User: The target is the Syndetin C-terminal domain-containing protein from Mesangiospermae.
Target sequence: MWMQHACQIQDLLLEYGLEIVAETLIEGLSHVRRCTDEGRALMSLDLQVLINGLQHFVSINVKPKLQTVETFVKAYYLPETEYVHWARSHPEYSKTQVIGLVNLVAMTKSWKRKIRLEVLEKIEASVI
Starting binder sequence: SKEEKPFKKYVEKAAIIKLAFNKELKKKLKKVKKVFNSYENPQDGRRVIAIEIIEIIKERKKGIREALEELVKELEK

Co-folded model of the target and the binder:
Amino acid sequence: MWMQHACQIQDLLLEYGLEIVAETLIEGLSHVRRCTDEGRALMSLDLQVLINGLQHFVSINVKPKLQTVETFVKAYYLPETEYVHWARSHPEYSKTQVIGLVNLVAMTKSWKRKIRLEVLEKIEASVI
Amino acid sequence: SKEEKPFKKYVEKAAIIKLAFNKELKKKLKKVKKVFNSYENPQDGRRVIAIEIIEIIKERKKGIREALEELVKELEK
């Protein structure tokens, strides 16, 4: 009886642990200031290595707990016209995190300055 | 009841273990923060972030298991 409860508590703690991992990853990725196409591919690859590696030794489902990270990494590939809507559709990210993502993408894809400033202004004007 | 008192003590100690786990995990993950700049220079070719997080979680899982098993042993005396 006590050991069964201990197993349940361990799984709950690991779920919370993966939520902390997800927060850490999103925060760190949002502070990357420059990137190449190879760097973007590495982000995606590292996430898959992490999901698969963790799944080997935990009983909980890892991928759903890291879905917010996968969504954040994939947003890198959005057209510049979609970032304002995307930001509004994903309240799980802080305004600062979304601004960090947009700045990275704008630099990597060489957005025109006017477009970058317009997108950032609309995101900053959003209520969160 | 005889089982209610040990169960309440178990829950309280498990909550302390949870708090310690979250605190130690956040502390360990702070060190991972230092290597996010590797995405700026992918020529280094390292998957340090994923490997470090996997090892941190593995180690924290072991620590949780050991703490909970000790608690169970104490309650079953």
């Amino acid at each position: 009886m006590w050991m069964q409860h201990a197993c349940q508590i361990q799984d709950l703690l690991l779920e919370y642990g993966l939520e902390i991992v997800a927060e850490t990853l999103i925060e760190g990725l949002s502070h990357v200031r420059r990137c190449t196409d190879e760097g973007r591919a590495l982000m995606s690859l590292d996430l898959q290595v992490l999901i698969n590696g963790l799944q080997h030794f935990v009983s909980i489902n890892v991928k759903p707990k890291l879905q917010t990270v996968e969504t954040f990494v994939k947003a890198y590939y959005l057209p510049e016209t979609e970032y304002v809507h995307w930001a509004r559709s994903h309240p799980e990210y802080s305004k600062t995190q979304v601004i960090g993502l947009v700045n990275l993408v704008a630099m990597t894809k060489s957005w025109k300055r006017k477009i970058r400033l317009e997108v950032l202004e609309k995101i900053e004007a959003s209520v969160i | 009841s005889k089982e209610e008192k040990p169960f309440k003590k178990y829950v309280e100690k498990a909550a302390i273990i949870k708090l310690a786990f979250n605190k130690e995990l956040k502390k360990k993950l702070k060190k991972v923060k230092k290597v996010f700049n590797s995405y700026e220079n992918p020529q280094d070719g390292r998957r340090v972030i994923a490997i470090e997080i996997i090892e941190i979680i593995k180690e924290r899982k072991k620590g949780i298991r050991e703490a909970l098993e000790e608690l169970v042993k104490e309650l079953e005396k």
Everything here is computed, not measured: the structures are modelled, and the predicted binding is judged from a model's scoring of the interface.

Trial 1 puts valine in place of Leu25 and glutamine in place of Glu40, both on the binder's first helix. How do these mutations alter the interaction between binder and target?

Reply: The interaction is predicted to be diminished, so the starting design remains the incumbent. Leu25 packs against the target's Gly17 and Ile20; valine keeps only Ile20. Glu40 packs on the target's Val32 and Arg34, and its side chain hydrogen-bonds to the backbone of Arg33; glutamine keeps only Arg34. Losing a negative charge beside arginines may hurt, but the two mutations can't be separated.

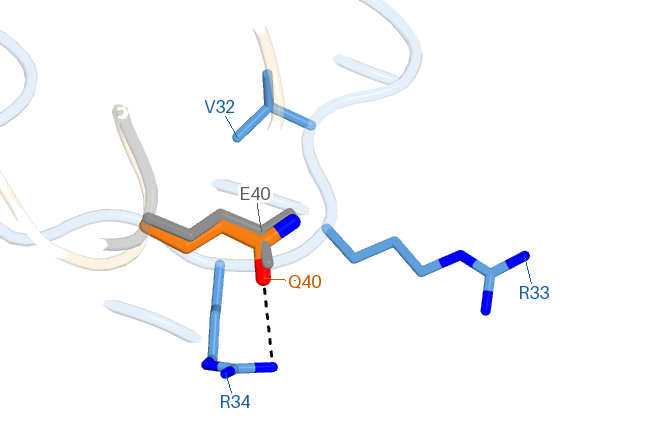
Glutamine in place of Glu40 near the target's Val32, Arg33 and Arg34, with the old side chain gray, the new one orange and the target's residues blue. The close-ups each come from a single predicted structure, whose polar contacts are dashed; the discussion ignores those that don't recur across predictions.

User: Trial 2 has tryptophan in place of Lys18 on helix 1, plus tyrosine in place of Arg46 and histidine in place of Arg47 in the loop between the helices. How does binding change?

Reply: The model expects this to erode binding, and the incumbent stays. The new side chains do find contacts: Trp18 keeps the target's Leu13 and adds Tyr16, Tyr46 packs on Met43 and Asp46, and His47 hydrogen-bonds to Asp46. But the binder's Tyr39 loses its packing on Leu42 and Asp46, and Glu40 loses Val32. Perhaps the bulkier loop disturbs those established contacts.

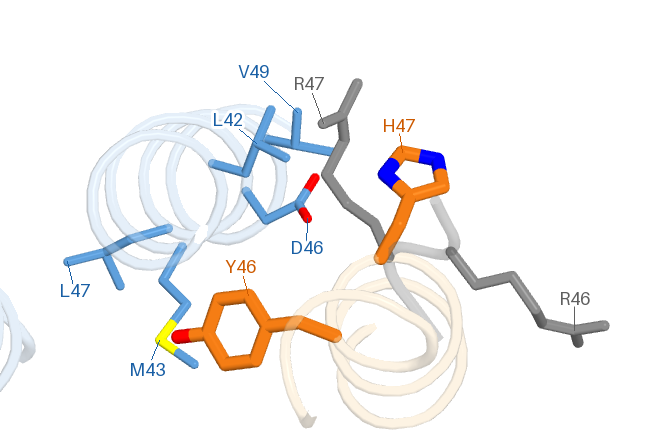
Tyrosine in place of Arg46 and histidine in place of Arg47, near the target's Leu42, Met43 and Asp46.

User: Trial 3 places lysine for Pro6 and phenylalanine for Tyr10, near the start of helix 1. Is the variant expected to keep, gain or lose binding?

Reply: It is likely to gain binding, by prediction, and both mutations are carried forward. Tyr10 packs on the target's Trp2 and His5 and hydrogen-bonds to the backbone of Ala6. Phe10 gives up that bond but packs on Trp2, His5, Ala6 and Ile9. Lys6 still rests on Trp2, as Pro6 did. A plausible reason is that a fully nonpolar ring suits this largely nonpolar patch, though the pair was tested together.

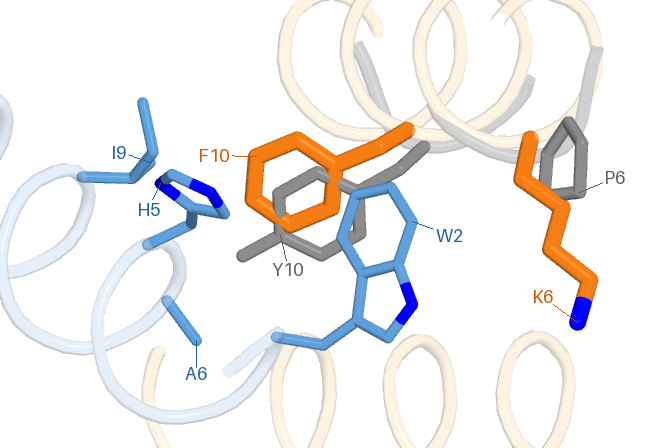
Phenylalanine in place of Tyr10 and lysine in place of Pro6, near the target's Trp2, His5, Ala6 and Ile9.

User: Trial 4 sets arginine in place of Phe7 on helix 1 and glutamate in place of Arg65 on helix 2. Claim: this variant and the incumbent bind the target about equally. True or false?

Reply: True, about equally, as far as the model can tell; the incumbent is kept. Phe7 packs on the target's Trp2, which Arg7 hardly reaches. Arg65 scarcely meets the target's Gln10, whereas Glu65 packs on it and hydrogen-bonds to it. The polar gain may offset the lost aromatic contact.

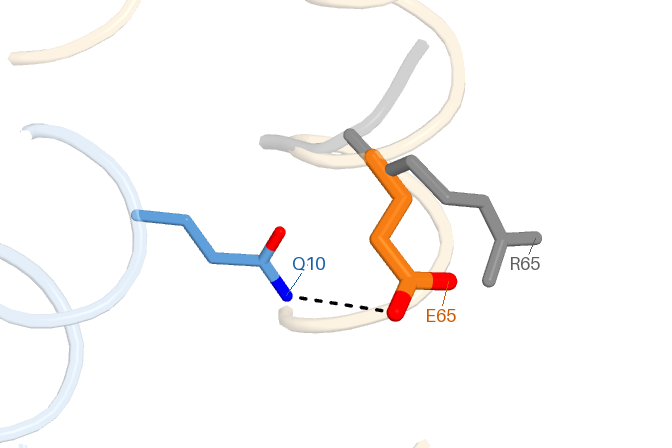
Glutamate in place of Arg65, beside the target's Gln10.

User: Trial 5 brings lysine in place of Ile51 and valine in place of Leu75, both on helix 2. What happens to the interaction?

Reply: The prediction leaves the interaction essentially unaltered, and neither mutation is adopted. Ile51 has no lasting contact with the target, and nor does Lys51. Val75 still packs on the target's Trp2, as Leu75 did, probably because both are nonpolar. The binder's Glu69 also picks up Met3.

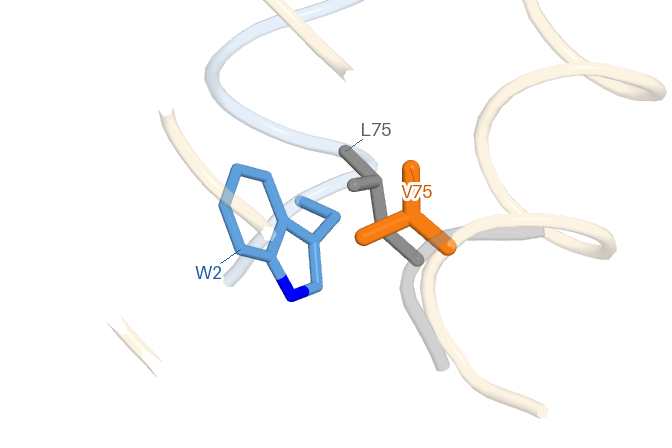
Valine in place of Leu75, against the target's Trp2.

User: Trial 6 tries phenylalanine in place of Glu40 and lysine in place of Leu75. How does that change binding?

Reply: It is predicted to erode binding badly, and the incumbent stands. Phe40 leaves the target's arginine loop, losing the hydrogen bond to the backbone of Arg33, and packs on Leu29 and Met43 instead. The binder's Tyr39 loses its packing on those same two residues, so the newcomer may simply be displacing it. Lys75 still touches Trp2, and its share of the drop is unknown.

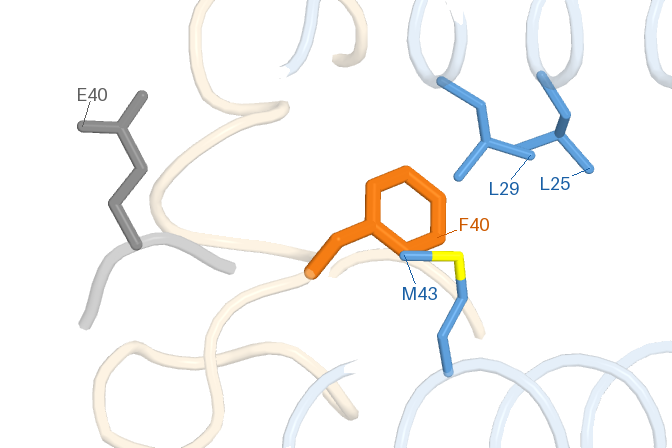
Phenylalanine in place of Glu40, near the target's Leu25, Leu29 and Met43.

User: Trial 7 combines leucine in place of Asn22 on helix 1 with glutamate for Arg65 and valine for Leu75 on helix 2. Keep, gain or lose?

Reply: A gain is predicted, and all three mutations join the incumbent. Glu65 again packs on and hydrogen-bonds to the target's Gln10, and Val75 stays on Trp2. Leu22 only grazes Tyr16 and Ile20, much as Asn22 did. Elsewhere, the binder's Lys61 gains Val58 and Glu76 gains Trp2. The bond to Gln10 is the clearest new feature, but the credit belongs to the trio.

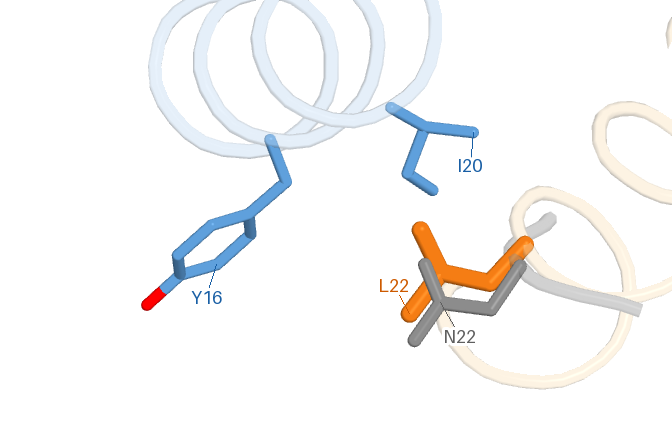
Leucine in place of Asn22, near the target's Tyr16 and Ile20.

User: Trial 8 puts tyrosine in place of Leu29 on helix 1 and tryptophan in place of Ile53 on helix 2. Claim: it binds about as well as the incumbent. True or false?

Reply: False; the variant is predicted to bind far worse, and it is dropped. Leu29 packs on the target's Ile20 and Val21, while Tyr29 meets only Thr24. Trp53 keeps Val21 and adds Thr24 but loses Leu25 and Leu50. Large aromatic rings seem a poor fit where medium-sized nonpolar side chains pack.

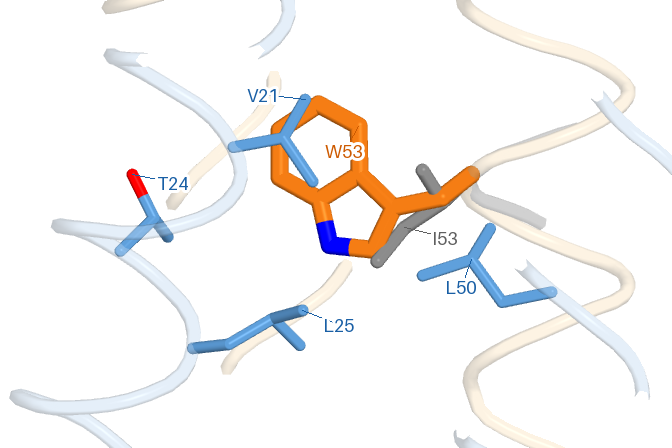
Tryptophan in place of Ile53, near the target's Val21, Thr24, Leu25 and Leu50.

User: Trial 9 has arginine in place of Phe21 and lysine in place of Leu22, neighbors on helix 1. How is the interaction altered?

Reply: It is modelled as unaltered overall, and the incumbent remains. Arg21 abandons the target's Leu13 and Gly17, where Phe21 packs. Lys22, however, packs on and hydrogen-bonds to Tyr16, and the binder's Arg60 gains a hydrogen bond to the backbone of Leu13. These polar gains may balance the lost nonpolar contact.

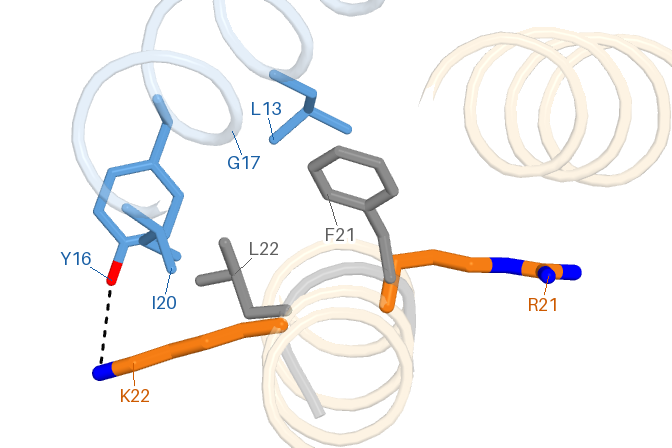
Lysine in place of Leu22 and arginine in place of Phe21, near the target's Leu13, Tyr16, Gly17 and Ile20.

User: Trial 10 introduces tyrosine in place of Glu3 and methionine in place of Glu40 on helix 1. What does this do to binding?

Reply: Binding is expected to stay as it is, so nothing is carried forward. Tyr3 packs on the target's Trp2, which Glu3 scarcely met. Met40 packs on Arg33 and Arg34 but loses Val32 and the hydrogen bond to Arg33's backbone. The added aromatic contact could be compensating for that bond.

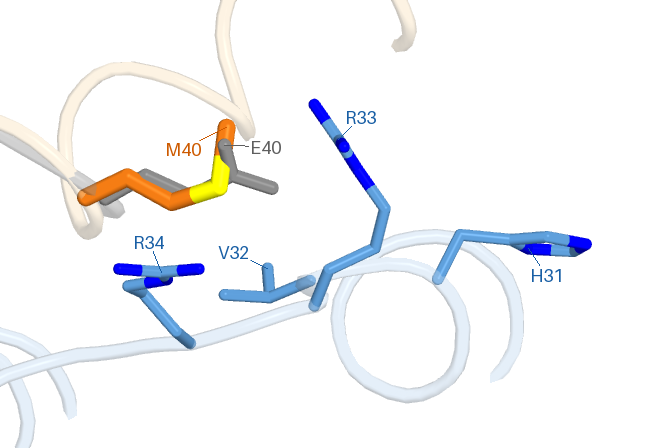
Methionine in place of Glu40, near the target's Val32, Arg33 and Arg34.

User: Trial 11 places tyrosine for Leu22 on helix 1 and threonine for Lys61 on helix 2. Is binding likely to be kept, gained or lost?

Reply: Likely lost, according to the model, and the incumbent holds. Tyr22 actually gains packing on the target's Leu13, Tyr16 and Ile20. Lys61 packs on Leu14, Phe57 and Val58 and hydrogen-bonds to the backbone of Phe57; Thr61 keeps only Leu14, presumably because it is much shorter. The binder's Glu65 also loses Gln10.

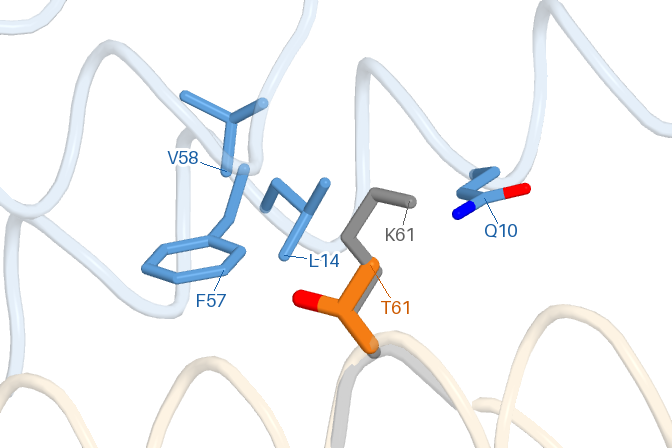
Threonine in place of Lys61, near the target's Gln10, Leu14, Phe57 and Val58.

User: Trial 12 uses valine in place of Ile53 and alanine in place of Glu76, both on helix 2. Claim: the variant and the incumbent bind about equally. True or false?

Reply: True, about equally, by prediction; the incumbent is unchanged. Val53 keeps the target's Val21 and Leu50 but loses Leu25, and Ala76 drops Glu76's contact with Trp2. Valine is nonpolar and only slightly smaller than isoleucine, which may explain the tolerance.

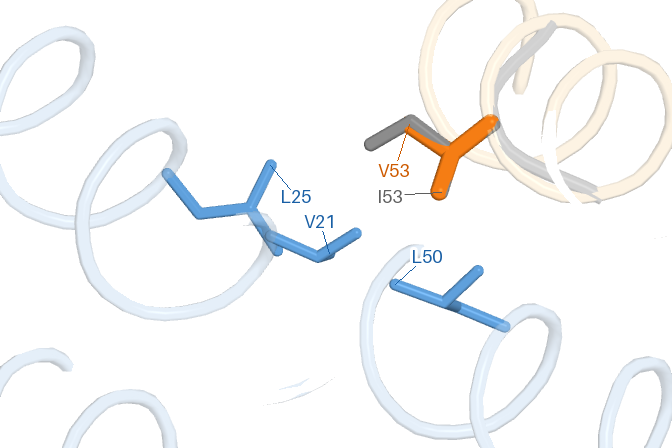
Valine in place of Ile53, near the target's Val21, Leu25 and Leu50.

User: Trial 13 sets phenylalanine in place of Arg47 in the loop and valine in place of Ile49 at the start of helix 2. How does the interaction change?

Reply: It is predicted to be enhanced, and both mutations are carried forward. Arg47 only brushes the target, while Phe47 packs on Leu42, Leu45, Asp46 and Val49, three of them nonpolar and so natural company for an aromatic ring. Val49 makes only marginal contact, as Ile49 did. The backbone of the binder's Ala50 now hydrogen-bonds to Asp46. Phe47 looks the likelier contributor, but it was not tested alone.

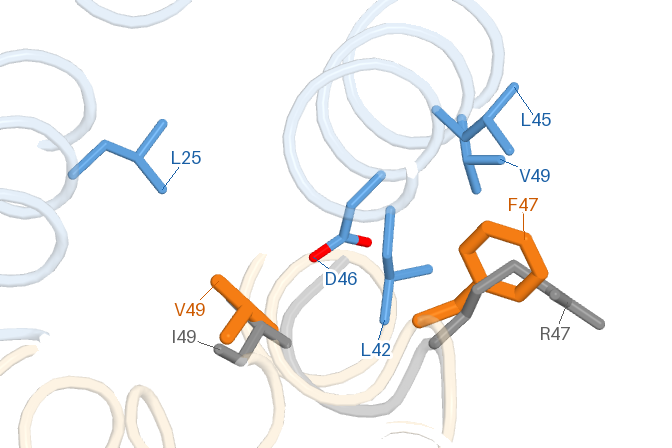
Phenylalanine in place of Arg47 and valine in place of Ile49, near the target's Leu42, Leu45, Asp46 and Val49.

User: Trial 14 tries tyrosine in place of Phe47 and isoleucine in place of Ala50. How does binding respond?

Reply: The model has it eroding, and the incumbent is retained. Tyr47 loses all of Phe47's steady contacts. Ile50 still packs on the target's Asp46 and Leu50 but gives up Val49 and the backbone hydrogen bond to Asp46. The binder's Arg46 forms a salt bridge with Asp46, without rescuing the prediction. Isoleucine's extra bulk may upset the fit, though either mutation could be responsible.

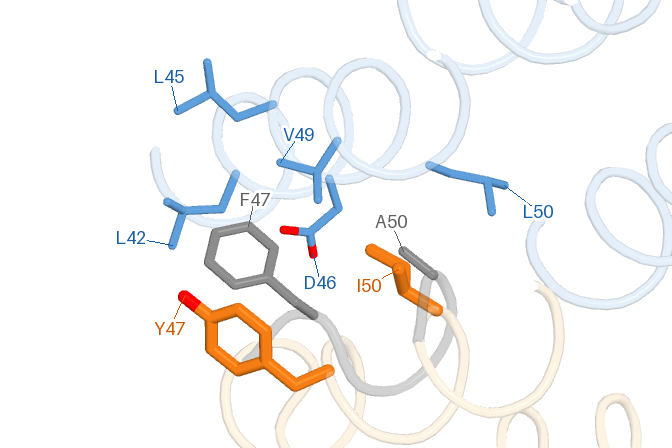
Isoleucine in place of Ala50 and tyrosine in place of Phe47, near the target's Leu42, Leu45, Asp46, Val49 and Leu50.

User: Trial 15 puts valine in place of Phe21 and aspartate in place of Glu40 on helix 1. Keep, gain or lose?

Reply: A loss is expected, and the incumbent stays. Val21 no longer reaches the target's Leu13 and Gly17. Asp40 keeps Arg34 but loses Val32 and the hydrogen bond to Arg33's backbone; it has glutamate's charge on a shorter side chain, so reach may matter here. Which mutation costs more is unresolved.

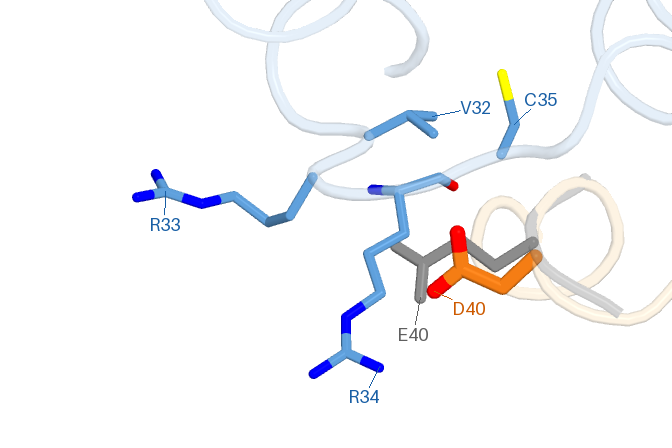
Aspartate in place of Glu40, near the target's Val32, Arg33 and Arg34.

User: Trial 16 has tyrosine in place of Phe7 on helix 1 and glycine in place of Ala50 on helix 2. Claim: it matches the incumbent. True or false?

Reply: False; the variant is predicted to bind worse, and it is not adopted. Tyr7 still packs on the target's Trp2. Gly50 hardly meets Asp46 or Leu50 and loses the backbone hydrogen bond to Asp46, perhaps because glycine has no side chain to pack.

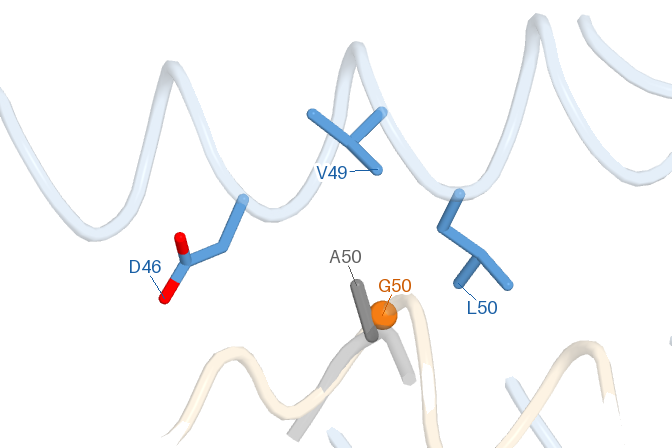
Glycine in place of Ala50, near the target's Asp46, Val49 and Leu50.

User: Which design stands at the end?

Reply: The one from trial 13, predicted to bind far better than the start. It carries Lys6, Phe10, Leu22, Phe47, Val49, Glu65 and Val75.
Final binder sequence: SKEEKKFKKFVEKAAIIKLAFLKELKKKLKKVKKVFNSYENPQDGRFVVAIEIIEIIKERKKGIEEALEELVKEVEK

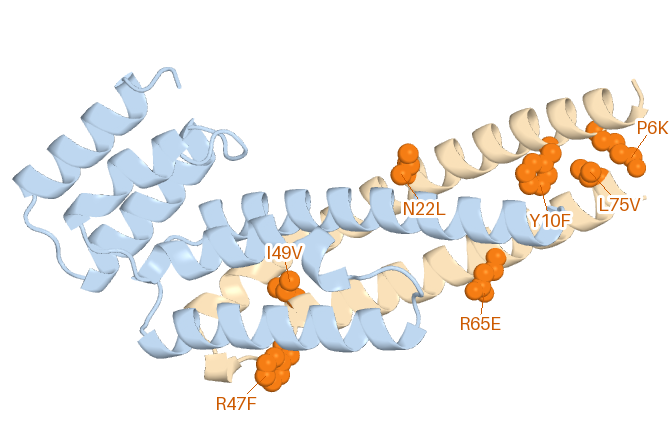
The whole final complex, with the target pale blue, the binder pale orange and the side chains that differ from the start shown as orange spheres.

User: So what does this target want from a binder?

Reply: The predictions favor a nonpolar seam along both helices. Near the target's Trp2, His5 and Ile9, phenylalanine at binder position 10 looks favorable, and valine serves at 75. In the middle, Leu25, Leu29 and Ile53 cover Ile20, Val21, Leu25 and Leu50; medium-sized nonpolar side chains suit it, and large aromatics at 29 and 53 are best avoided. At 47, phenylalanine appears to suit the patch around Leu42 and Val49, while histidine and tyrosine came with losses. Position 50 seems to want alanine, since both a larger and a smaller residue accompanied weaker predictions.

Polar contacts matter at the edges. Glutamate at 40 reaches the arginine loop; glutamine, aspartate and especially phenylalanine there came with losses, though methionine broke even alongside Tyr3. Keep a long side chain such as lysine at 61 for the backbone of Phe57, and glutamate at 65 for Gln10. Most of these mutations were tested in combination, so each lesson is a lead rather than a proof.